# Designing a minibinder for a Gamasina fatty acid-binding protein

A phenylalanine stands out from a helix of the target, a fatty acid-binding protein from Gamasina. That helix and a neighboring loop form the site for a 79-residue minibinder.

Target sequence: MSQFIGSWKLTESEKFDDLLSEMGVGFVLRKFAQTATPTVNISQDGDKWKLETVTSLKTSVIEFKMGEEFVEKRLDGNDVRSIMTLEGDKMIQKQFPNEAKKLKEVLITRWVDGSTLHVLAECNKVSSTRKYAKQ

Starting binder: SLLEDLRKFVQPVAEDMKNKKFARELIEVLDDKEAKNARDLSDKLLVFLRKKAQDPDAKENAEELIDFIEDVIERYENQ

In silico complex, binder last:
């Protein structure tokens, strides 16, 4: 069973507004993101992974296989092509840029340390760190 | 409840808007005690916001709020 499997509740967030601004996410959605305390549920069935993000108003789900491109919907409703890989003890998510829509590349690195899920998100020269406690 | 969650999420948006007239009017709609449930509040918000989307100074924020609220309603009604 992967260390990522479980239910994870947001406990710490740093520079997430700056990251979302660099990604081009609008003011309204950035304020919603600042007030949300999501739970992230990660599960696996064979080689198929599921990452579900739950808030009181919205739930999003991505389903993927490691190393295979998939399409996901960003917070702002933009579709982005993504790929998820496991590299050592880290889960690496790359959201590809789309110049026609002015969408920048985003790199998200996740790792588990004890009962804490760490999430580092990077866009251009802006980074954000979030921590989730295992439930 | 969904009604209280809607108010909780829209309130900080209104408080931090640069357009303070729009913000005050939005807060007045959020505080409408005659709204009976989340759908009723959402309908009132959408009527107000669609009018604000015609004002160039409010348009961007109004349109983004409309999109958010419509998405919330759609997902709630599909559960």
């Amino acid at each position: 069973m992967s260390q990522f499997i479980g239910s994870w509740k947001l406990t710490e967030s740093e520079k997430f507004d700056d990251l979302l601004s660099e990604m081009g996410v609008g003011f309204v959605l950035r304020k919603f993101a600042q007030t949300a305390t999501p739970t992230v549920n990660i599960s696996q069935d064979g080689d198929k992974w599921k990452l579900e993000t739950v808030t009181s108003l919205k739930t999003s789900v991505i389903e993927f296989k490691m190393g295979e491109e998939f399409v996901e919907k960003r917070l702002d409703g933009n579709d982005v092509r993504s790929i998820m890989t496991l590299e050592g003890d880290k889960m690496i998510q790359k959201q590809f840029p789309n110049e026609a829509k002015k969408l920048k590349e985003v790199l998200i690195t996740r790792w588990v340390d004890g009962s804490t899920l760490h999430v580092l998100a990077e866009c251009n020269k802006v980074s954000s760190t979030r921590k989730y406690a295992k439930q | 409840s969904l009604l209280e969650d809607l108010r909780k999420f829209v309130q900080p948006v209104a408080e931090d808007m640069k357009n303070k007239k729009f913000a005050r009017e939005l807060i007045e709609v959020l505080d409408d005690k005659e709204a009976k449930n989340a759908r009723d509040l959402s309908d009132k918000l959408l009527v107000f916001l669609r009018k604000k989307a015609q004002d160039p100074d409010a348009k961007e924020n109004a349109e983004e709020l409309i999109d958010f609220i419509e998405d919330v309603i759609e997902r709630y009604e599909n559960q």

The phenylalanine is target F32, on a helix with F27, V28 and K31, while the target loop carries S56, L57 and K58. Binder helices 1 and 4 lie against this surface. Below, residues belong to the binder unless marked as the target's, and each design is made from and compared with the incumbent, the best design so far.

All structures and outcomes here are computed by a model, so they are plausible but untested.

## The two contacting helices

Q: What do F9Y in helix 1 and E64Q in helix 4 do?

A: They are predicted to strengthen binding, and both carry forward. Y9 keeps the ring's contacts with target F32, T35 and L57 and adds A36, while binder K8 meets target T35. Q64 keeps a hydrogen bond to the backbone of target V28 but loses the one to L29. Broader packing may explain the gain, though neither change is isolated.

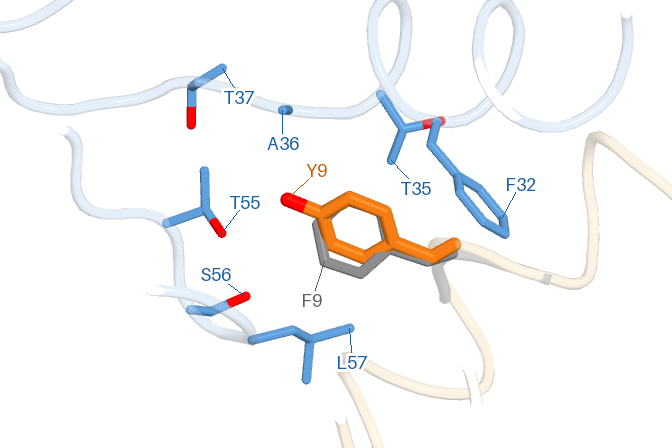
F9Y beside target F32, T35, A36 and L57, with the old side chain gray, the new one orange and target residues blue. Only one of the repeated predictions is pictured each time, with dashes for its possible hydrogen bonds; the text goes by what most predictions agree on, which may be fewer bonds.

Q: What follows from V13E, Q64V, F68V and R75W?

A: Predicted affinity is far lower, and no reliable complex emerges. V13 and F68 both lie against target F32 in the incumbent, so adding a charge and removing a ring plausibly spoils a hydrophobic patch.

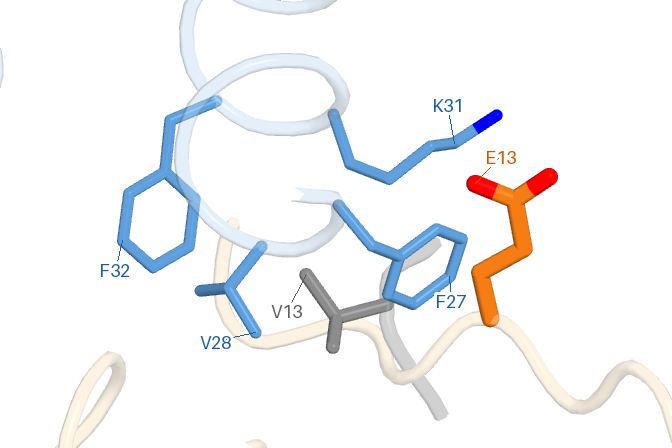
V13E, laid onto the incumbent's pose, near target V28, K31 and F32.

Q: How does R75Q, late in helix 4, fare alone?

A: This design is predicted to bind more tightly and becomes the incumbent. R75 hydrogen-bonds to the backbone of target S56 and rests on L57, whereas Q75 only grazes target L57 and K58. The contacts do not explain the gain, though removing a positive charge near target K58 may help.

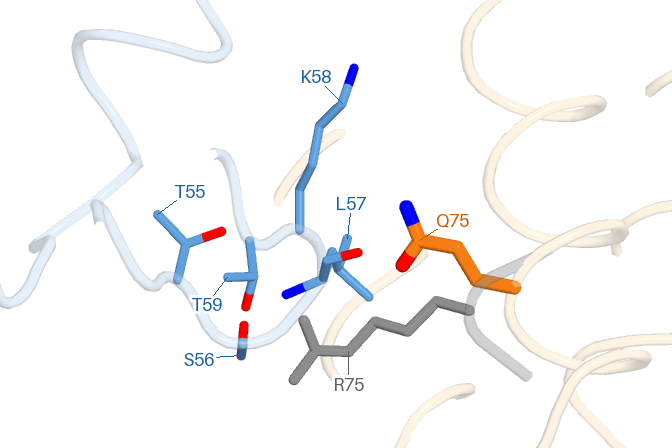
R75Q beside target S56, L57 and K58.

Q: What happens with Y9F and D16A in helix 1?

A: The pair is predicted to weaken binding greatly. F9 keeps the tyrosine's packing partners. A16 still touches target F27 and K31 but cannot form the salt bridge to K31, and binder D5 loses its hydrogen bond to target S56. These polar losses may contribute.

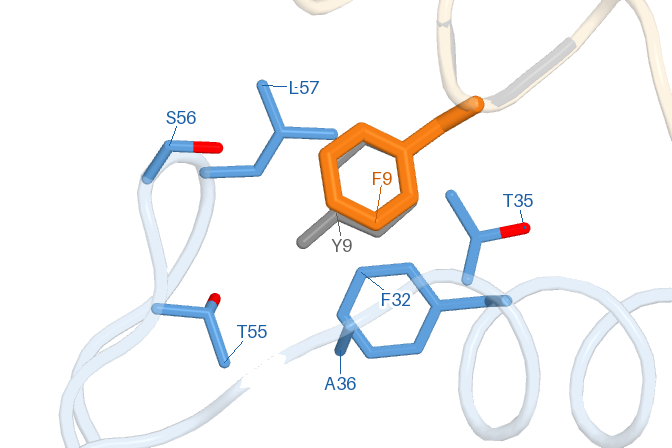
Y9F beside target F32, T35, A36 and L57.

Q: What about Q64K and L65K in helix 4?

A: Predicted affinity is much lower, with no dependable placement of the binder. In the incumbent, Q64 bonds to the backbone of target V28, and L65 covers target V28 and F32. Lysines probably suit neither this greasy surface nor the start of the target helix, where backbone amides favor hydrogen-bond acceptors.

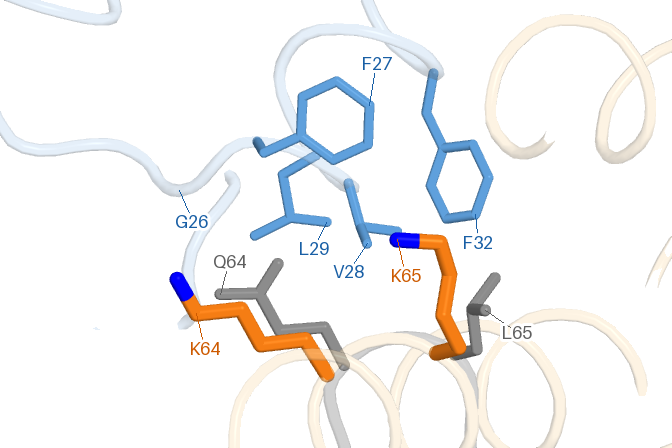
Q64K and L65K, laid onto the incumbent's pose, near target V28 and F32.

Q: How do D5S, K8P, D16T and F68L act together?

A: The design is predicted to bind far more weakly, and its pose is uncertain. It removes the aspartates that bond to target S56 and K31, shrinks the side chain against target F32 and L57, and puts a proline in helix 1. Any of these could be responsible.

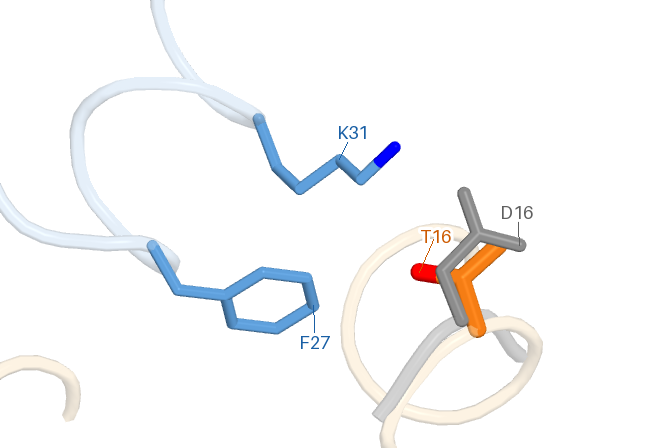
D16T near target F27 and K31.

Q: What comes of D5E, K8E, Q64E and L65F?

A: Predicted affinity is about the same, so the incumbent stays. E5 preserves the hydrogen bond to target S56, while E8 hardly reaches target T35. E64 bonds to the backbone of target G26 as well as V28. F65 covers target V28 and F32 as leucine does, suggesting room for a larger hydrophobic group.

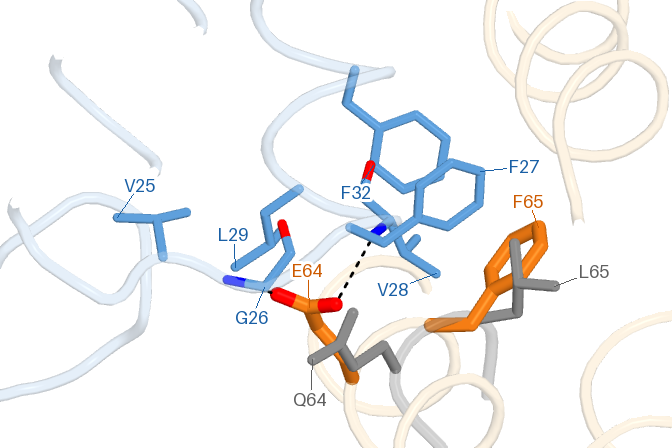
Q64E and L65F beside target G26, V28, L29 and F32.

## The rim and the helix 1 face

Q: Does I73M in helix 4 matter?

A: It leaves predicted binding essentially unchanged and is not kept. Neither side chain makes lasting contact with the target. Nearby V72 gains contact with target L57 and K58, while D5 loses its hydrogen bond to target S56.

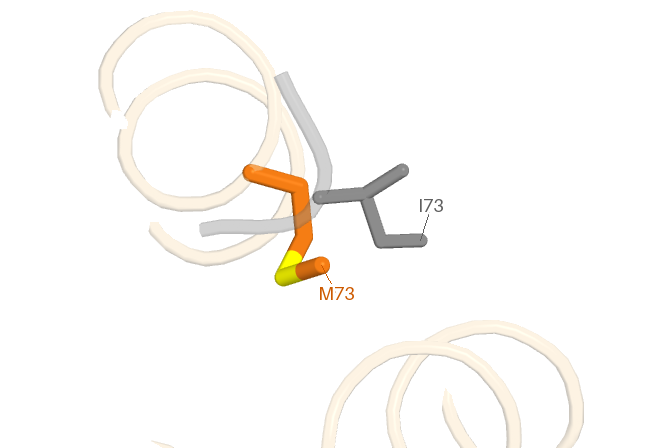
I73M, with no target residue close enough to draw.

Q: What is the effect of L2I, D5K, Y9F and, in helix 2, I27E?

A: They are predicted to weaken binding. I2 draws back from target L57, and K5 lacks the hydrogen bond to target S56. F9 trades target T35 and A36 for V28, while V13 loses target V28 and F32. Binder position 27 has no stable target contact either way. A looser helix 1 is a possible cause.

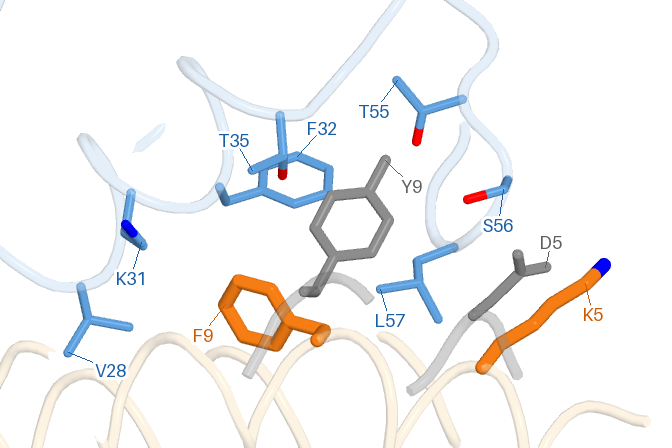
Y9F and D5K near target V28, F32, S56 and L57.

Q: Where do P12D, V13I, D16L and N61I lead?

A: Predicted affinity holds roughly level, and the incumbent remains. D12 loses proline's faint target contacts, and I13 and I61 contact target F27 instead of V28. L16 touches target K31 without a salt bridge. A new hydrogen bond from Y9 to the backbone of target V28 may offset that loss.

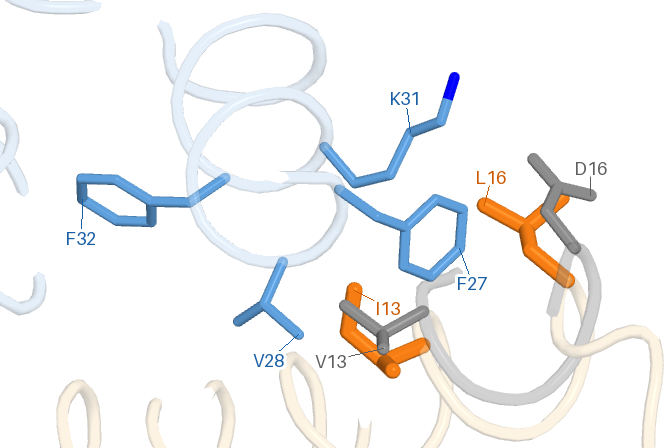
V13I and D16L beside target F27, V28, K31 and F32.

Q: How does a design with L2M, V13R, D16A and L65R fare?

A: It is predicted to bind much more weakly and has no trustworthy pose. V13 and L65 both cover target V28 and F32 in the incumbent, and arginines are probably costly to bury there. A16 also cannot pair with the charge of target K31.

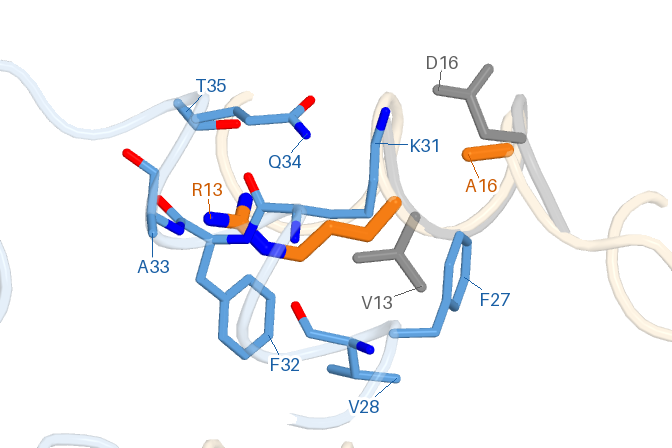
V13R and D16A, laid onto the incumbent's pose, near target F27, V28, K31 and F32.

Q: What results from Y9F, P12Q, D16N and F68L?

A: Predicted affinity is far lower. The binder sits differently: Q12 hydrogen-bonds to target K58 and the backbone of target D76, N16 leaves target F27 and K31, and L68 exchanges target L57 for K31. The original arrangement seems to depend on something in this group.

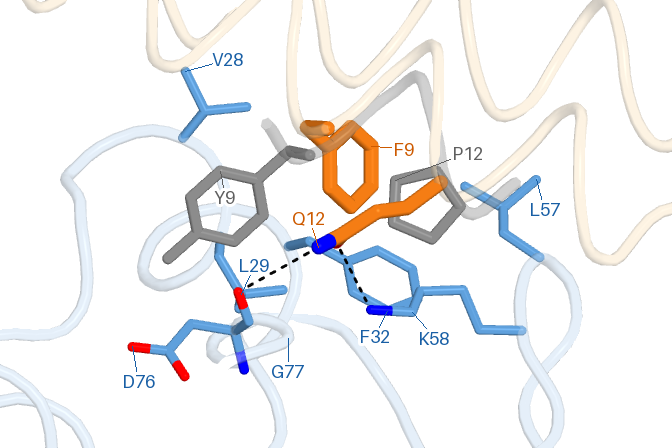
Y9F and P12Q, with the old binder laid onto the new pose, near target F32, K58 and D76.

## Polar contacts around the hydrophobic patch

Q: What do D5E, Y9F, N61D and Q64E do together?

A: Predicted binding is comparable, and none is kept. E5 retains the hydrogen bond to target S56, and E64 bonds to the backbone of target F27, V28 and L29, capping that helix. This may balance lost packing, as F9 moves from target T35 and A36 toward V28, and D61 only brushes target F27 and V28.

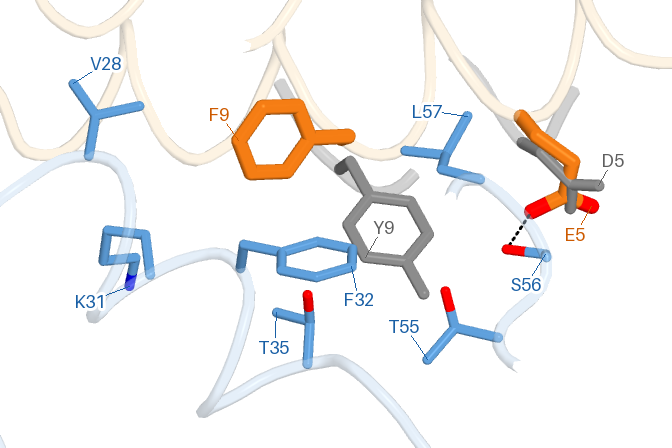
Y9F and D5E beside target V28, F32, S56 and L57.

Q: What does D16A do on its own?

A: It is predicted to weaken binding. Alanine still touches target F27 and K31, but the salt bridge to K31 disappears. That charge pair probably helps, although the earlier design containing D16L suggests that a larger side chain or accompanying changes can compensate.

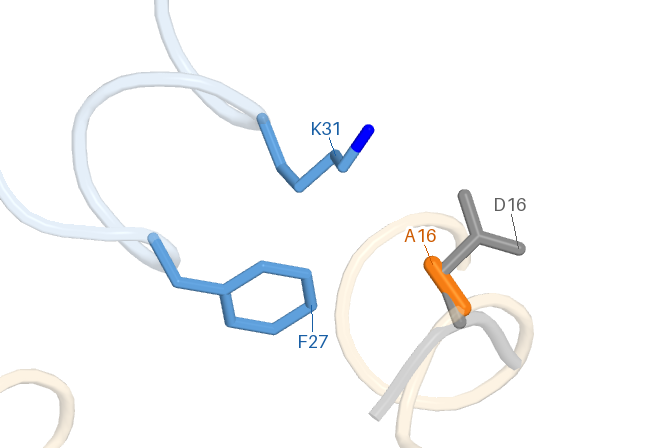
D16A beside target F27 and K31.

Q: What happens with Y9F, M17D, F68Y and D71E?

A: This design is predicted to bind far more weakly. The binder shifts, F9 loses target A36 and L57, and loop residue D17 gives up methionine's contact with target F27. Y68 stays on target F32 but leaves L57, while E71 keeps the salt bridge to target K58. Added polarity at hydrophobic contacts may be the cause.

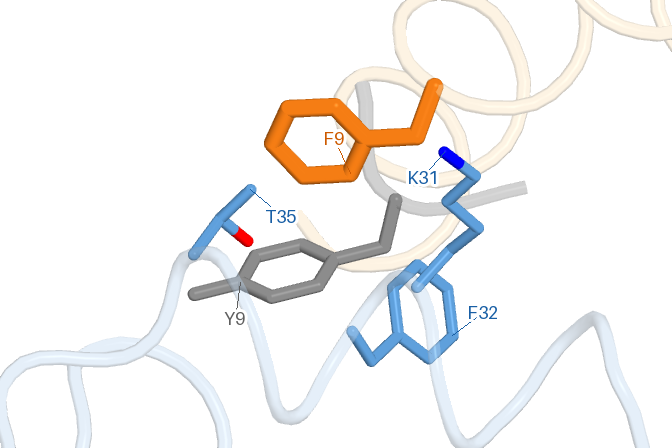
Y9F, with the old binder laid onto the new pose, near target K31, F32 and T35.

## The start of helix 1 and the target loop

Q: How do L2F, D5N, K21R and I73M fare?

A: Predicted affinity is higher, and all four enter the incumbent. F2 puts a larger hydrophobic group on target L57, and N5 rests against target S56 and L57 without aspartate's hydrogen bond. R21 and M73 make no stable target contact, while V72 gains target L57 and K58. Closer packing on the loop may be the reason, but no single change can take the credit.

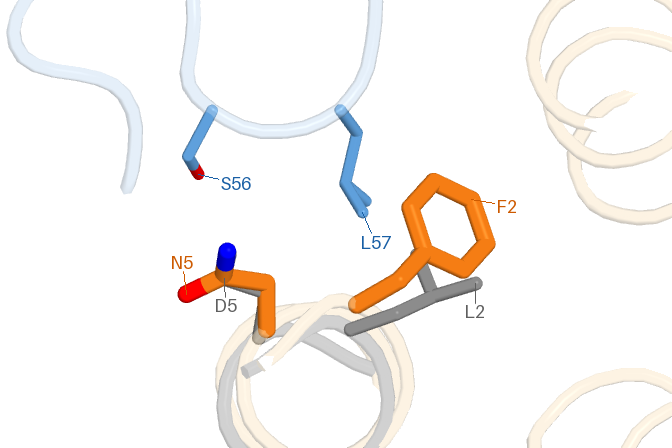
D5N and L2F beside target S56 and L57.

Q: What follows from L3Q and Y9F?

A: Predicted affinity is about equal, so neither is kept. Position 3 stays out of the interface. F9 trades target T35 and A36 for V28, and V13 loses target V28 and F32. New hydrogen bonds from N5 and Q64 to the target backbone may make up the difference.

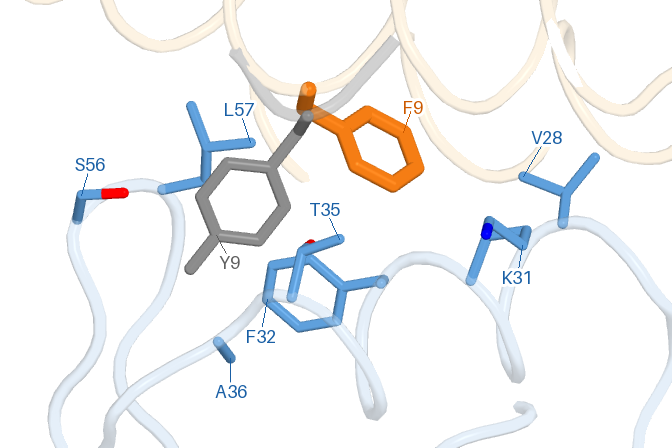
Y9F among target V28, F32, T35 and L57.

## The whole interface

The best design carries L2F, D5N, F9Y, K21R, E64Q, I73M and R75Q. It has a confidently modelled interface and is predicted to bind far more tightly than the starting binder.

Final sequence: SFLENLRKYVQPVAEDMKNKRFARELIEVLDDKEAKNARDLSDKLLVFLRKKAQDPDAKENAEQLIDFIEDVMEQYENQ

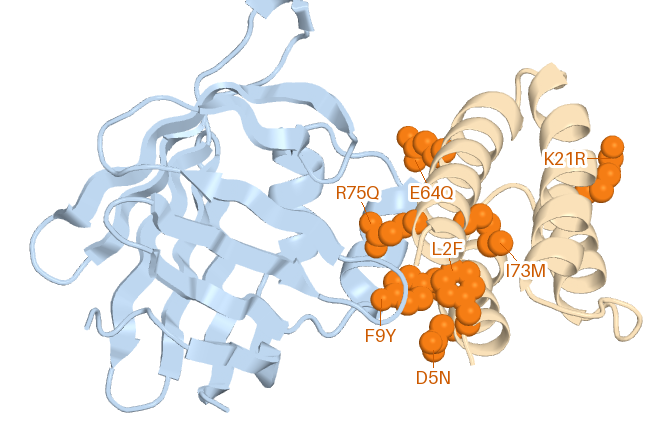
The final complex, with the target pale blue, the binder pale orange and side chains that differ from the start as orange spheres.

The predictions favor a hydrophobic center over target V28, F32 and L57. It comes from an aromatic ring at binder position 9, valine or perhaps isoleucine at 13, leucine or phenylalanine at 65, and phenylalanine at 68. Y9 reaches target T35 and A36, though some designs with F9 do about as well. F2 and V72 extend the cover over target L57, and M17 covers target F27.

Around this center, the predictions favor D16 opposite target K31 and glutamine or glutamate at 64 to accept backbone hydrogen bonds. They prefer glutamine to arginine at 75, and the best design keeps D71 paired with target K58.

The main things to avoid are charges at 13 or 65 and replacement of F68. These occur only alongside other changes, but every design containing one is predicted to bind far more weakly.